User: The target is an S24 family peptidase from Gammaproteobacteria: MPPEDELPLDLKELIEKETTGSCGEAELFALQVLDDSMEPEFAKGCIIVIDPTGIIRNGSFVLAQLDDGELIFRQLLVQEDRYYLKPMRSRYETIEIPDLDRIKGVIVQRAGTRRSYHKHYD

The starting minibinder is: SEIKTYTFEFDGKTYEVEVAFIEDEDGNPVPVFYLKLNDFYFLFVVGNADDIEEAYEKVSEKIARFLKFLQ

Folding the sequences together gives this model.
Amino acid sequence: MPPEDELPLDLKELIEKETTGSCGEAELFALQVLDDSMEPEFAKGCIIVIDPTGIIRNGSFVLAQLDDGELIFRQLLVQEDRYYLKPMRSRYETIEIPDLDRIKGVIVQRAGTRRSYHKHYD
Amino acid sequence: SEIKTYTFEFDGKTYEVEVAFIEDEDGNPVPVFYLKLNDFYFLFVVGNADDIEEAYEKVSEKIARFLKFLQ
Repeated sequence: MPPEDELPLDLKELIEKETTGSCGEAELFALQVLDDSMEPEFAKGCIIVIDPTGIIRNGSFVLAQLDDGELIFRQLLVQEDRYYLKPMRSRYETIEIPDLDRIKGVIVQRAGTRRSYHKHYD
Repeated sequence: SEIKTYTFEFDGKTYEVEVAFIEDEDGNPVPVFYLKLNDFYFLFVVGNADDIEEAYEKVSEKIARFLKFLQ
């Protein structure tokens, strides 16, 4: 069940209202992280905002979809021609992916119940 | 205290969408629609709706675009 009192009061503002730039189709998605695999950078229960058209770089925080359809939130590590999805907590496994097509979007913002927790990512 | 839910159909699959209200900074109720996929709640809100049914109708379009994107 969703924990209503863990959501930021500015959730509406966090998620850009319908984006109408020159392309007109960029749409951001917000989600609540339910595990601790990306702590301490992303606290369990925090909100992340994902840009499906965001620029993917080595070190980007990403939402990826594995071959079985599972969604996973990790940090992208690019080593030569190989790509890895790295957790921030060491007890979780790093997963190799065959290409960047597995990446569904880049985290552009982190939010919590207090504005002091909010952070933008490039 | 029952959680209101909607049944959402997409591409032959059925999804459960839950709704709860949060309070914005001005104290106004804002409906938030939740779709659980794996270890995430995906959150959908709309800025302009006169009631929860209109809000759900608009959010349904966002959910459909999101699920299509995951296909």

Where does it sit?

Expert: Its fourth strand pairs with the target strand at Ala30 and Gln32. Binder side chains on one face meet target Phe29, Leu31, Leu63 and Leu71; those opposite meet Leu11, Ile15, Ile47 and the N-terminus. These structures, and each mutation's effect on binding, are computed rather than measured. Throughout, mutated residues are the binder's, their contacts are the target's, and the parent is the best design so far.

User: What does V32T+Y41E+V45I do?

Expert: Third-strand Val32 touches Leu11. On the pairing strand, Tyr41 covers Met1, Pro2 and Leu34, and Val45 meets Ile15. Predicted affinity decreases. Ile45 keeps Ile15, but Thr32 loses Leu11 and Glu41 loses the N-terminus, suggesting that less nonpolar surface is buried.

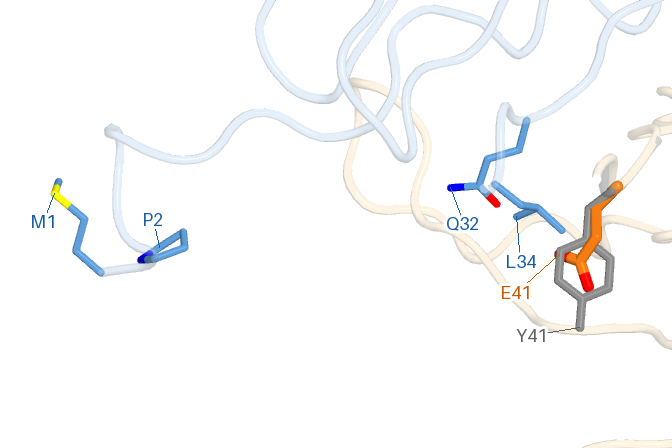
Y41E, with the old side chain gray, the new orange, and target Met1, Pro2, Gln32 and Leu34 blue. In every panel, a dashed line is a polar contact in that particular model; only those that persist from model to model count as bonds in the text.

User: And E23L+R65K?

Expert: Second-strand Glu23 grazes Leu9, and helix residue Arg65 forms a salt bridge with Glu27. Predicted binding is about unchanged. Leu23 stays peripheral and Lys65 hardly reaches Glu27, so the bridge seems dispensable.

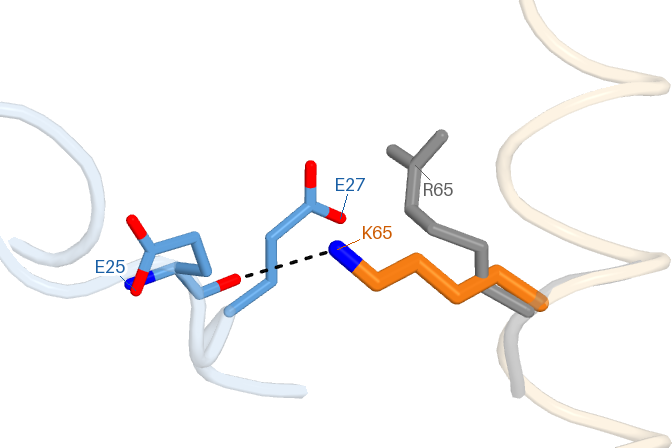
R65K beside target Glu25 and Glu27.

User: What about F42L+V45E+D50K?

Expert: Phe42, on the pairing strand, contacts Leu31, Leu63 and Leu71; Val45 meets Ile15; loop residue Asp50 has no steady partner. Predicted affinity holds level. Leu42 keeps only Leu31, while Glu45 hydrogen-bonds to Lys12's backbone, possibly compensating.

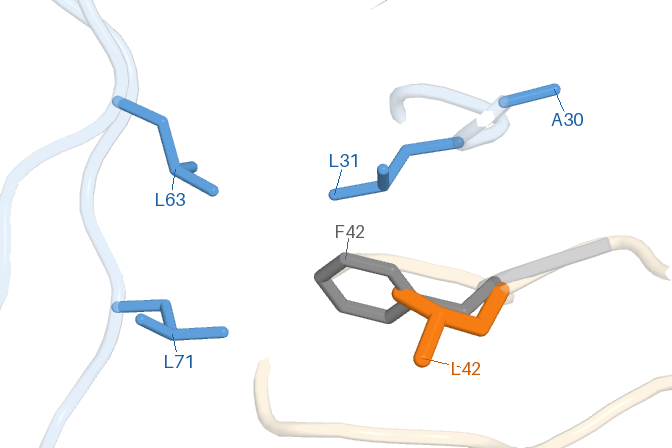
F42L with target Leu31, Leu63 and Leu71.

User: L43D+L70I?

Expert: Leu43 nestles among Leu11, Ala30 and Ile47, and helix residue Leu70 touches Leu71. The predicted loss is large. Asp43 keeps its backbone pairing but no packing, and Ile70 trades Leu71 for a hydrogen bond to Gln65. Burying a charge in a nonpolar pocket is the likely main cost.

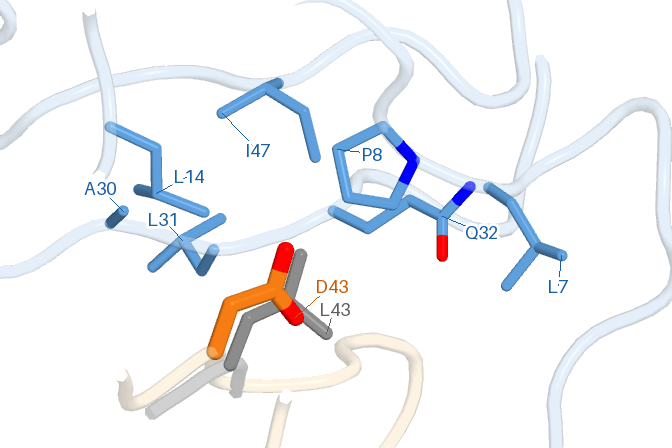
L43D with target Ala30, Leu31 and Ile47.

User: How does Y41E+R65N fare?

Expert: Tyr41 lies against Met1, Pro2 and Leu34, and Arg65 pairs with Glu27. Predicted binding is weaker. Glu41 retains hydrogen bonds but stops packing against Met1 and Pro2, and Asn65 has no steady contact. Since losing the bridge is tolerated with Lys65, the missing ring probably matters more.

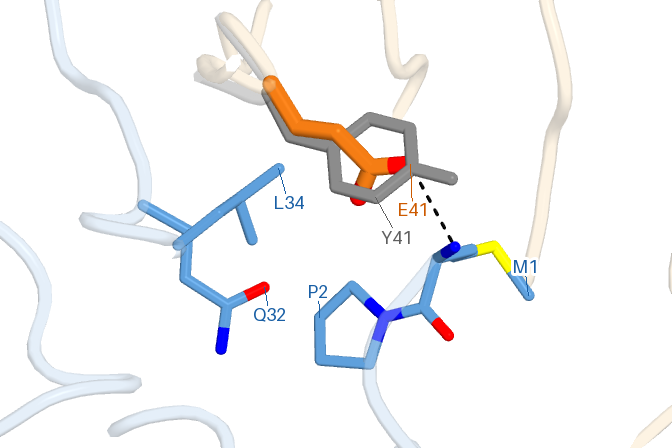
Y41E near target Met1, Pro2 and Leu34.

User: And V30D+V32L+Y41V?

Expert: Third-strand Val30 and Val32 touch Lys12 and Leu11 respectively, while Tyr41 covers the N-terminus. This design is expected to reduce affinity. Asp30 gains a salt bridge to Lys12 and Leu32 keeps Leu11, but Val41 misses Met1 and Pro2. A short nonpolar side chain apparently cannot replace tyrosine either.

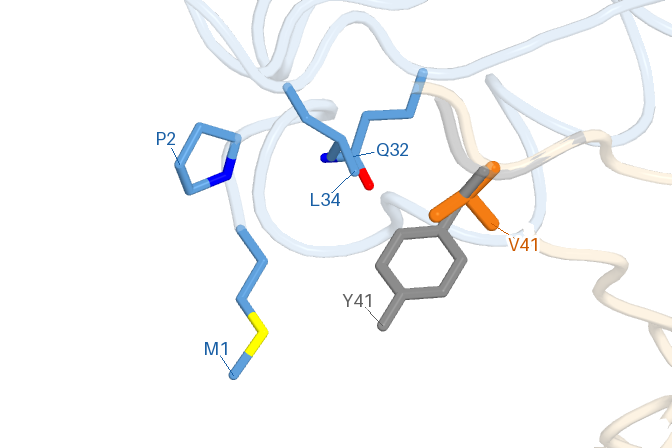
Y41V near target Met1, Pro2 and Leu34.

User: What about F40H+F66V?

Expert: Phe40, starting the pairing strand, sits among Leu31, Leu63, Leu71, Ile72 and Phe73; helix residue Phe66 meets Phe29. The result is a predicted loss. Val66 still reaches Phe29. His40 hydrogen-bonds to Leu71's backbone but packs against only Leu31 and Leu71, so its polar ring probably suits this greasy pocket poorly.

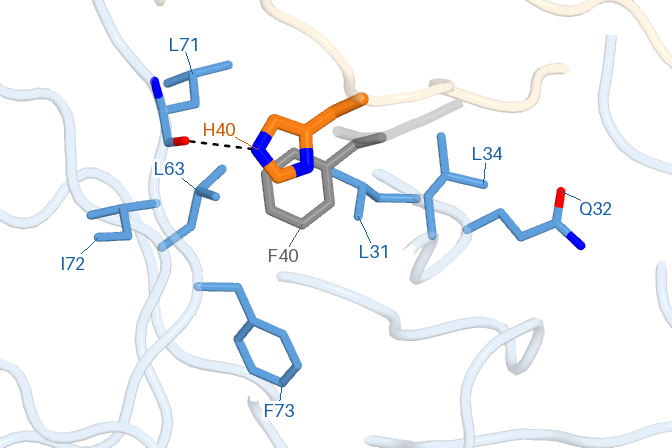
F40H among target Leu31, Leu63, Leu71, Ile72 and Phe73.

User: N38S+F42L+F66Y?

Expert: Loop residue Asn38 touches Glu70 and hydrogen-bonds to Leu71's backbone, Phe42 meets the leucine cluster, and Phe66 meets Phe29. Predicted affinity barely moves. Ser38 preserves the bond, Leu42 contacts Phe29 and Leu31, and Tyr66 adds a bond to Leu28's backbone. These look like even exchanges.

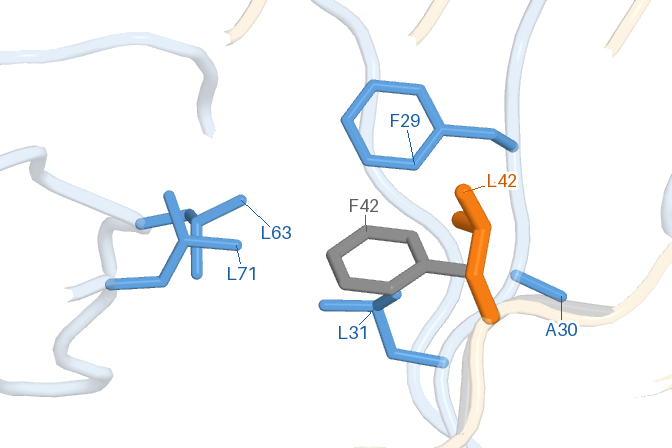
F42L with target Phe29, Leu31, Leu63 and Leu71.

User: What does E25F+F40T+R65H do?

Expert: Loop residue Glu25 touches Leu9 and bridges to Arg115, Phe40 fills its pocket, and Arg65 pairs with Glu27. Predicted affinity decreases sharply. Phe25 meets Pro8 and His65 hydrogen-bonds to Glu27, but Thr40 reaches only Leu31. The largely emptied pocket is the likeliest cause.

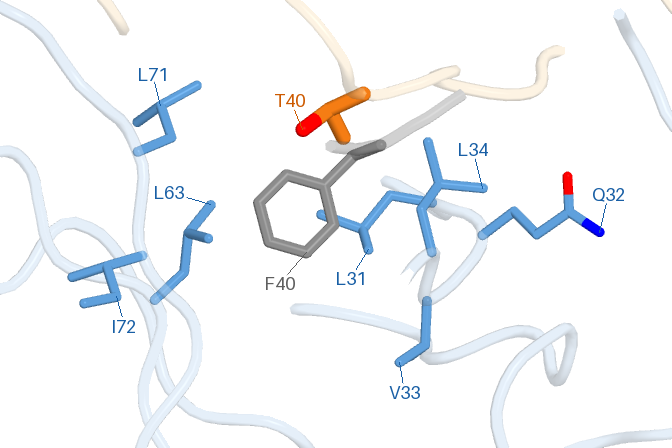
F40T with target Leu31, Leu63, Leu71 and Ile72.

User: And F42Y+V46S+L70V?

Expert: Phe42 contacts Leu31, Leu63 and Leu71, strand residue Val46 grazes Lys12, and Leu70 touches Leu71. Predicted binding is weaker. Ser46 stays marginal and Val70 retains Leu71, but Tyr42 keeps only Leu31. Its hydroxyl may fit badly among leucines, though that effect is not isolated.

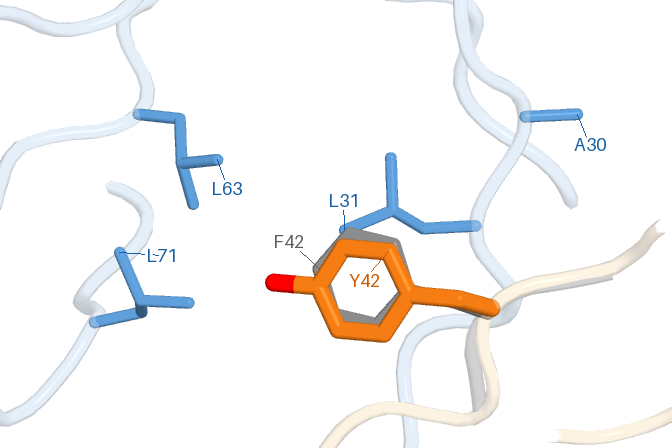
F42Y with target Leu31, Leu63 and Leu71.

User: K36D+F69W?

Expert: Third-strand Lys36 brushes Leu34, and helix residue Phe69 rests on Pro52 and Lys104. Little change in affinity is expected. Asp36 makes no steady contact, while Trp69 adds Phe29. Contacts lost elsewhere may offset the larger ring.

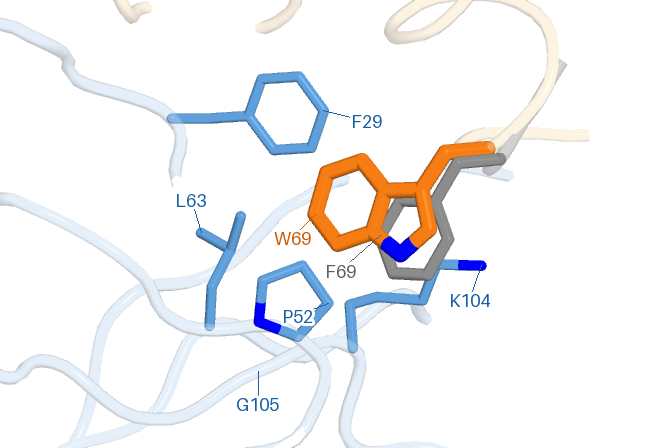
F69W with target Phe29, Pro52 and Lys104.

User: How about N38E+L43F+V45I?

Expert: Asn38 bonds to Leu71's backbone, Leu43 meets Leu11, Ala30 and Ile47, and Val45 touches Ile15. These mutations are expected to reduce affinity. Glu38 loses the bond and sits near like-charged Glu70. Phe43 leaves Leu11 but spreads to Pro2, Leu7, Leu31 and Gln32, and Ile45 adds Lys12. Repulsion or crowding could outweigh the added contacts.

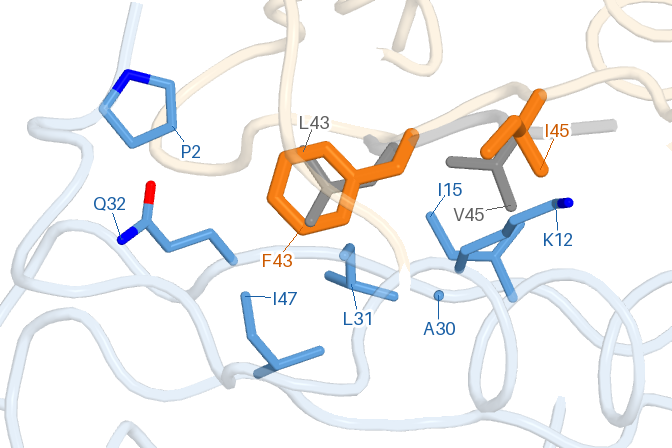
L43F+V45I with target Pro2, Lys12, Ile15, Ala30 and Ile47.

User: And F42L+L43V+F66V?

Expert: Phe42 faces the leucine cluster, Leu43 occupies the Ala30 pocket, and Phe66 meets Phe29. Predicted affinity increases, making this the new parent. Leu42 touches Phe29 and Leu31, Val43 keeps Ala30, and Val66 keeps Phe29, which binder Phe69 now also reaches. Smaller side chains may let the strands settle together, helped by valine's preference for strands, but no single mutation can take the credit.

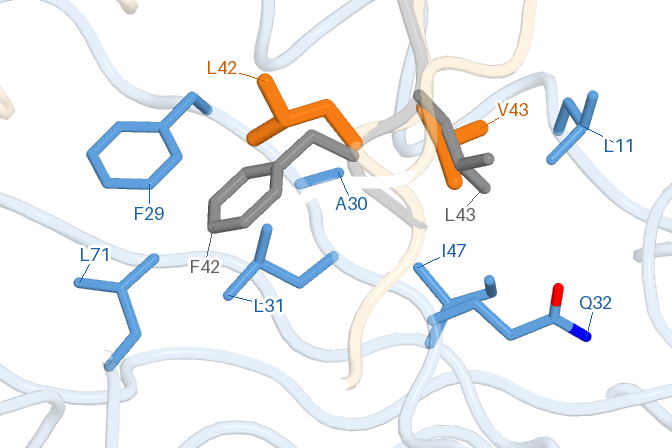
F42L+L43V with target Leu11, Phe29, Ala30, Leu31 and Ile47.

User: What does A20S+E25F+R65E do?

Expert: In this parent, second-strand Ala20 has no steady partner, Glu25 bridges to Lys12, and Arg65 to Glu27. Predicted binding stays similar. Ser20 remains free, Phe25 lies against Leu9 and Arg115, and Glu65 sits near like-charged Glu27. Either those bridges contribute little or the new packing compensates.

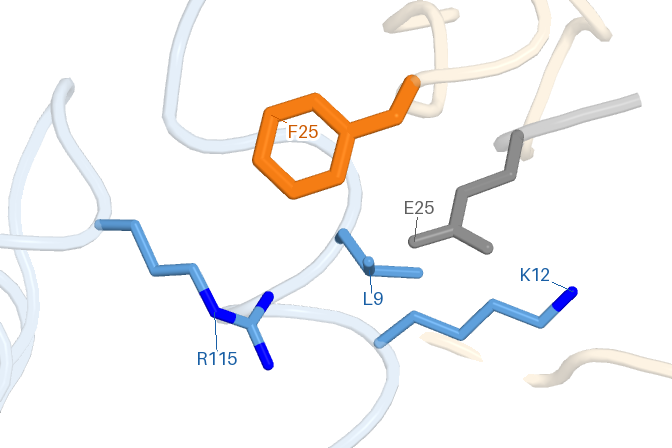
E25F with target Leu9, Lys12 and Arg115.

User: I22F+F69L?

Expert: Second-strand Ile22 touches Leu11, and Phe69 spans Phe29, Pro52 and Lys104. There is no clear predicted gain or loss. Phe22 shifts to Leu7 and Leu69 keeps only Pro52, suggesting that position 69 needs no ring.

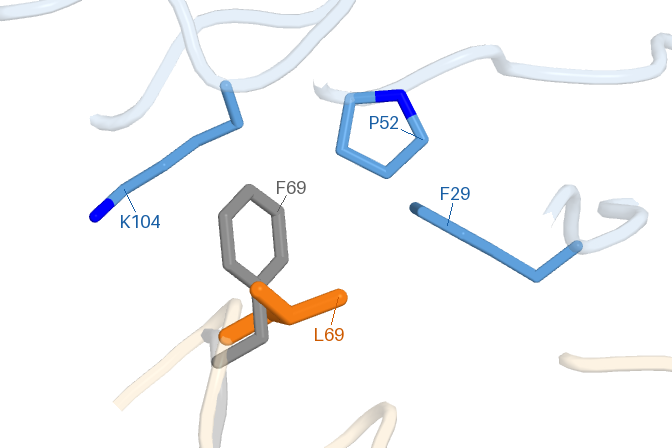
F69L with target Phe29, Pro52 and Lys104.

User: What about D39G+L42F+V43L?

Expert: Loop residue Asp39 grazes Leu34, Leu42 touches Phe29 and Leu31, and Val43 meets Ala30. Predicted affinity decreases. Phe42 contacts Leu31 and Leu71, and Leu43 reaches Ile15 and Ile47, but target Leu71 loses binder Leu37's packing and Asn38's hydrogen bond. This fits a preference for smaller residues at 42 and 43, although glycine's flexibility may also cost something.

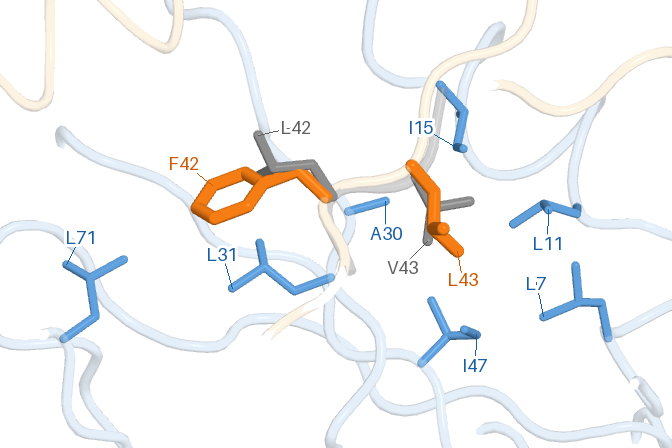
L42F+V43L with target Ile15, Ala30, Leu31, Ile47 and Leu71.

User: And N38S+V45E?

Expert: Asn38 bonds to Leu71's backbone, and Val45 touches Ile15. The pair is expected to enhance affinity, and this design becomes the parent. Ser38 keeps the bond, while Glu45 lies along Leu11 and Lys12 and hydrogen-bonds to their backbones, plausibly anchoring that target helix. Each mutation also appears in an earlier neutral design, so the benefit may depend on their combination or on the remodelled strand.

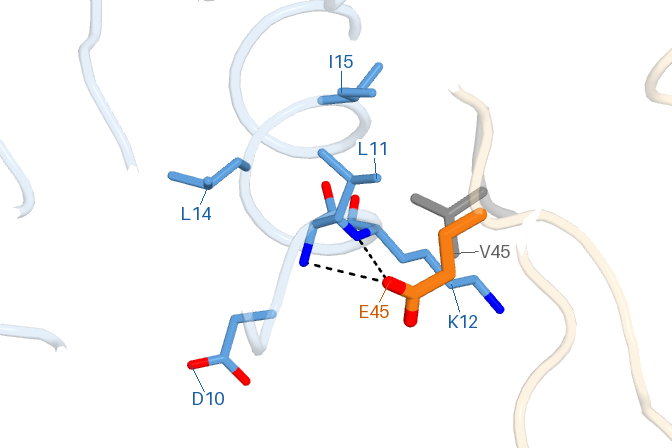
V45E with target Leu11, Lys12 and Ile15.

User: How does D39K+F69I fare?

Expert: Asp39 now pairs with Leu34's backbone near like-charged Asp35, and Phe69 touches Phe29, Pro52 and Lys104. Predicted affinity is essentially unchanged. Lys39 keeps the pairing without the repulsion, and Ile69 retains only Pro52. The effects may be small or may cancel.

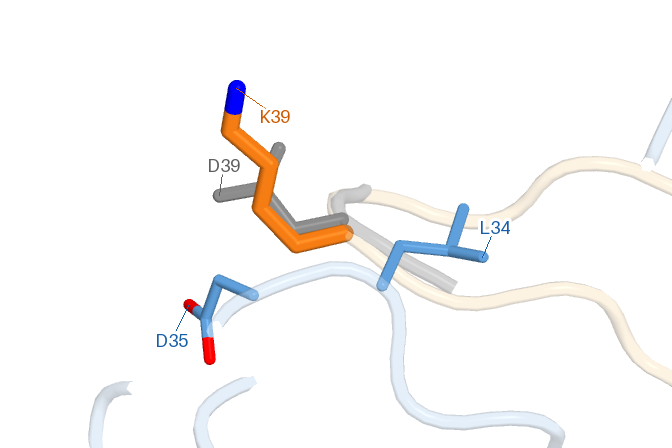
D39K beside target Leu34 and Asp35.

User: What about A20I+V32I?

Expert: Ala20 has no steady contact, and Val32 now only brushes Leu11. Predicted binding remains comparable. Ile20 reaches Glu4 and Ile32 meets Leu11, but this extra packing apparently adds little.

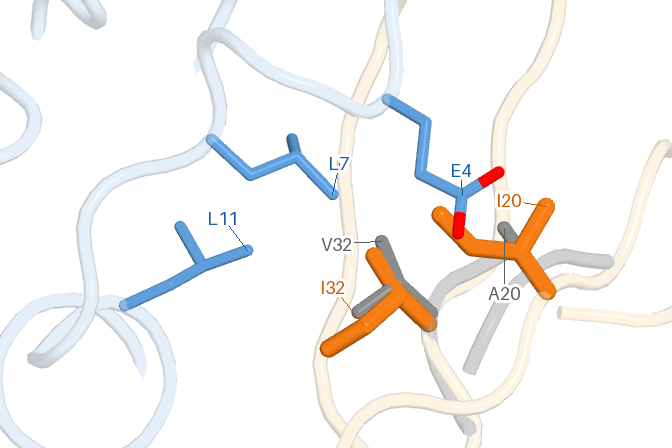
A20I+V32I with target Glu4, Leu7 and Leu11.

User: Which design is best overall?

Expert: The one carrying N38S+F42L+L43V+V45E+F66V, with a confidently modelled interface and much stronger predicted binding than the start: SEIKTYTFEFDGKTYEVEVAFIEDEDGNPVPVFYLKLSDFYLVFEVGNADDIEEAYEKVSEKIARVLKFLQ

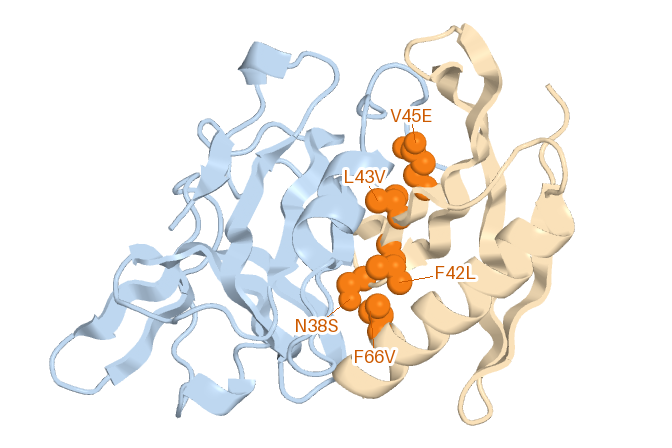
The final complex, with the target pale blue, the binder pale orange and the mutated side chains as orange spheres.

User: What does this target want from a binder?

Expert: The predictions favor a strand paired with target Ala30 and Gln32 and carrying aromatic anchors: binder Phe40 in the pocket lined by target Leu31, Leu63, Leu71 and Phe73, and binder Tyr41 over the target's N-terminus. Further along the binder, they favor modest nonpolar side chains, Leu42 and Val43, together with Val66 on the helix. At the strand's ends, they favor Ser38 and Glu45 in combination, both hydrogen-bonding to target backbone.

Binder position 69 tolerates various nonpolar residues, and the salt bridge from position 65 appears optional. The predictions, all drawn from combined mutations, argue against small or polar residues at 40, removing the ring at 41, tyrosine at 42, and bulk or especially negative charge at 43.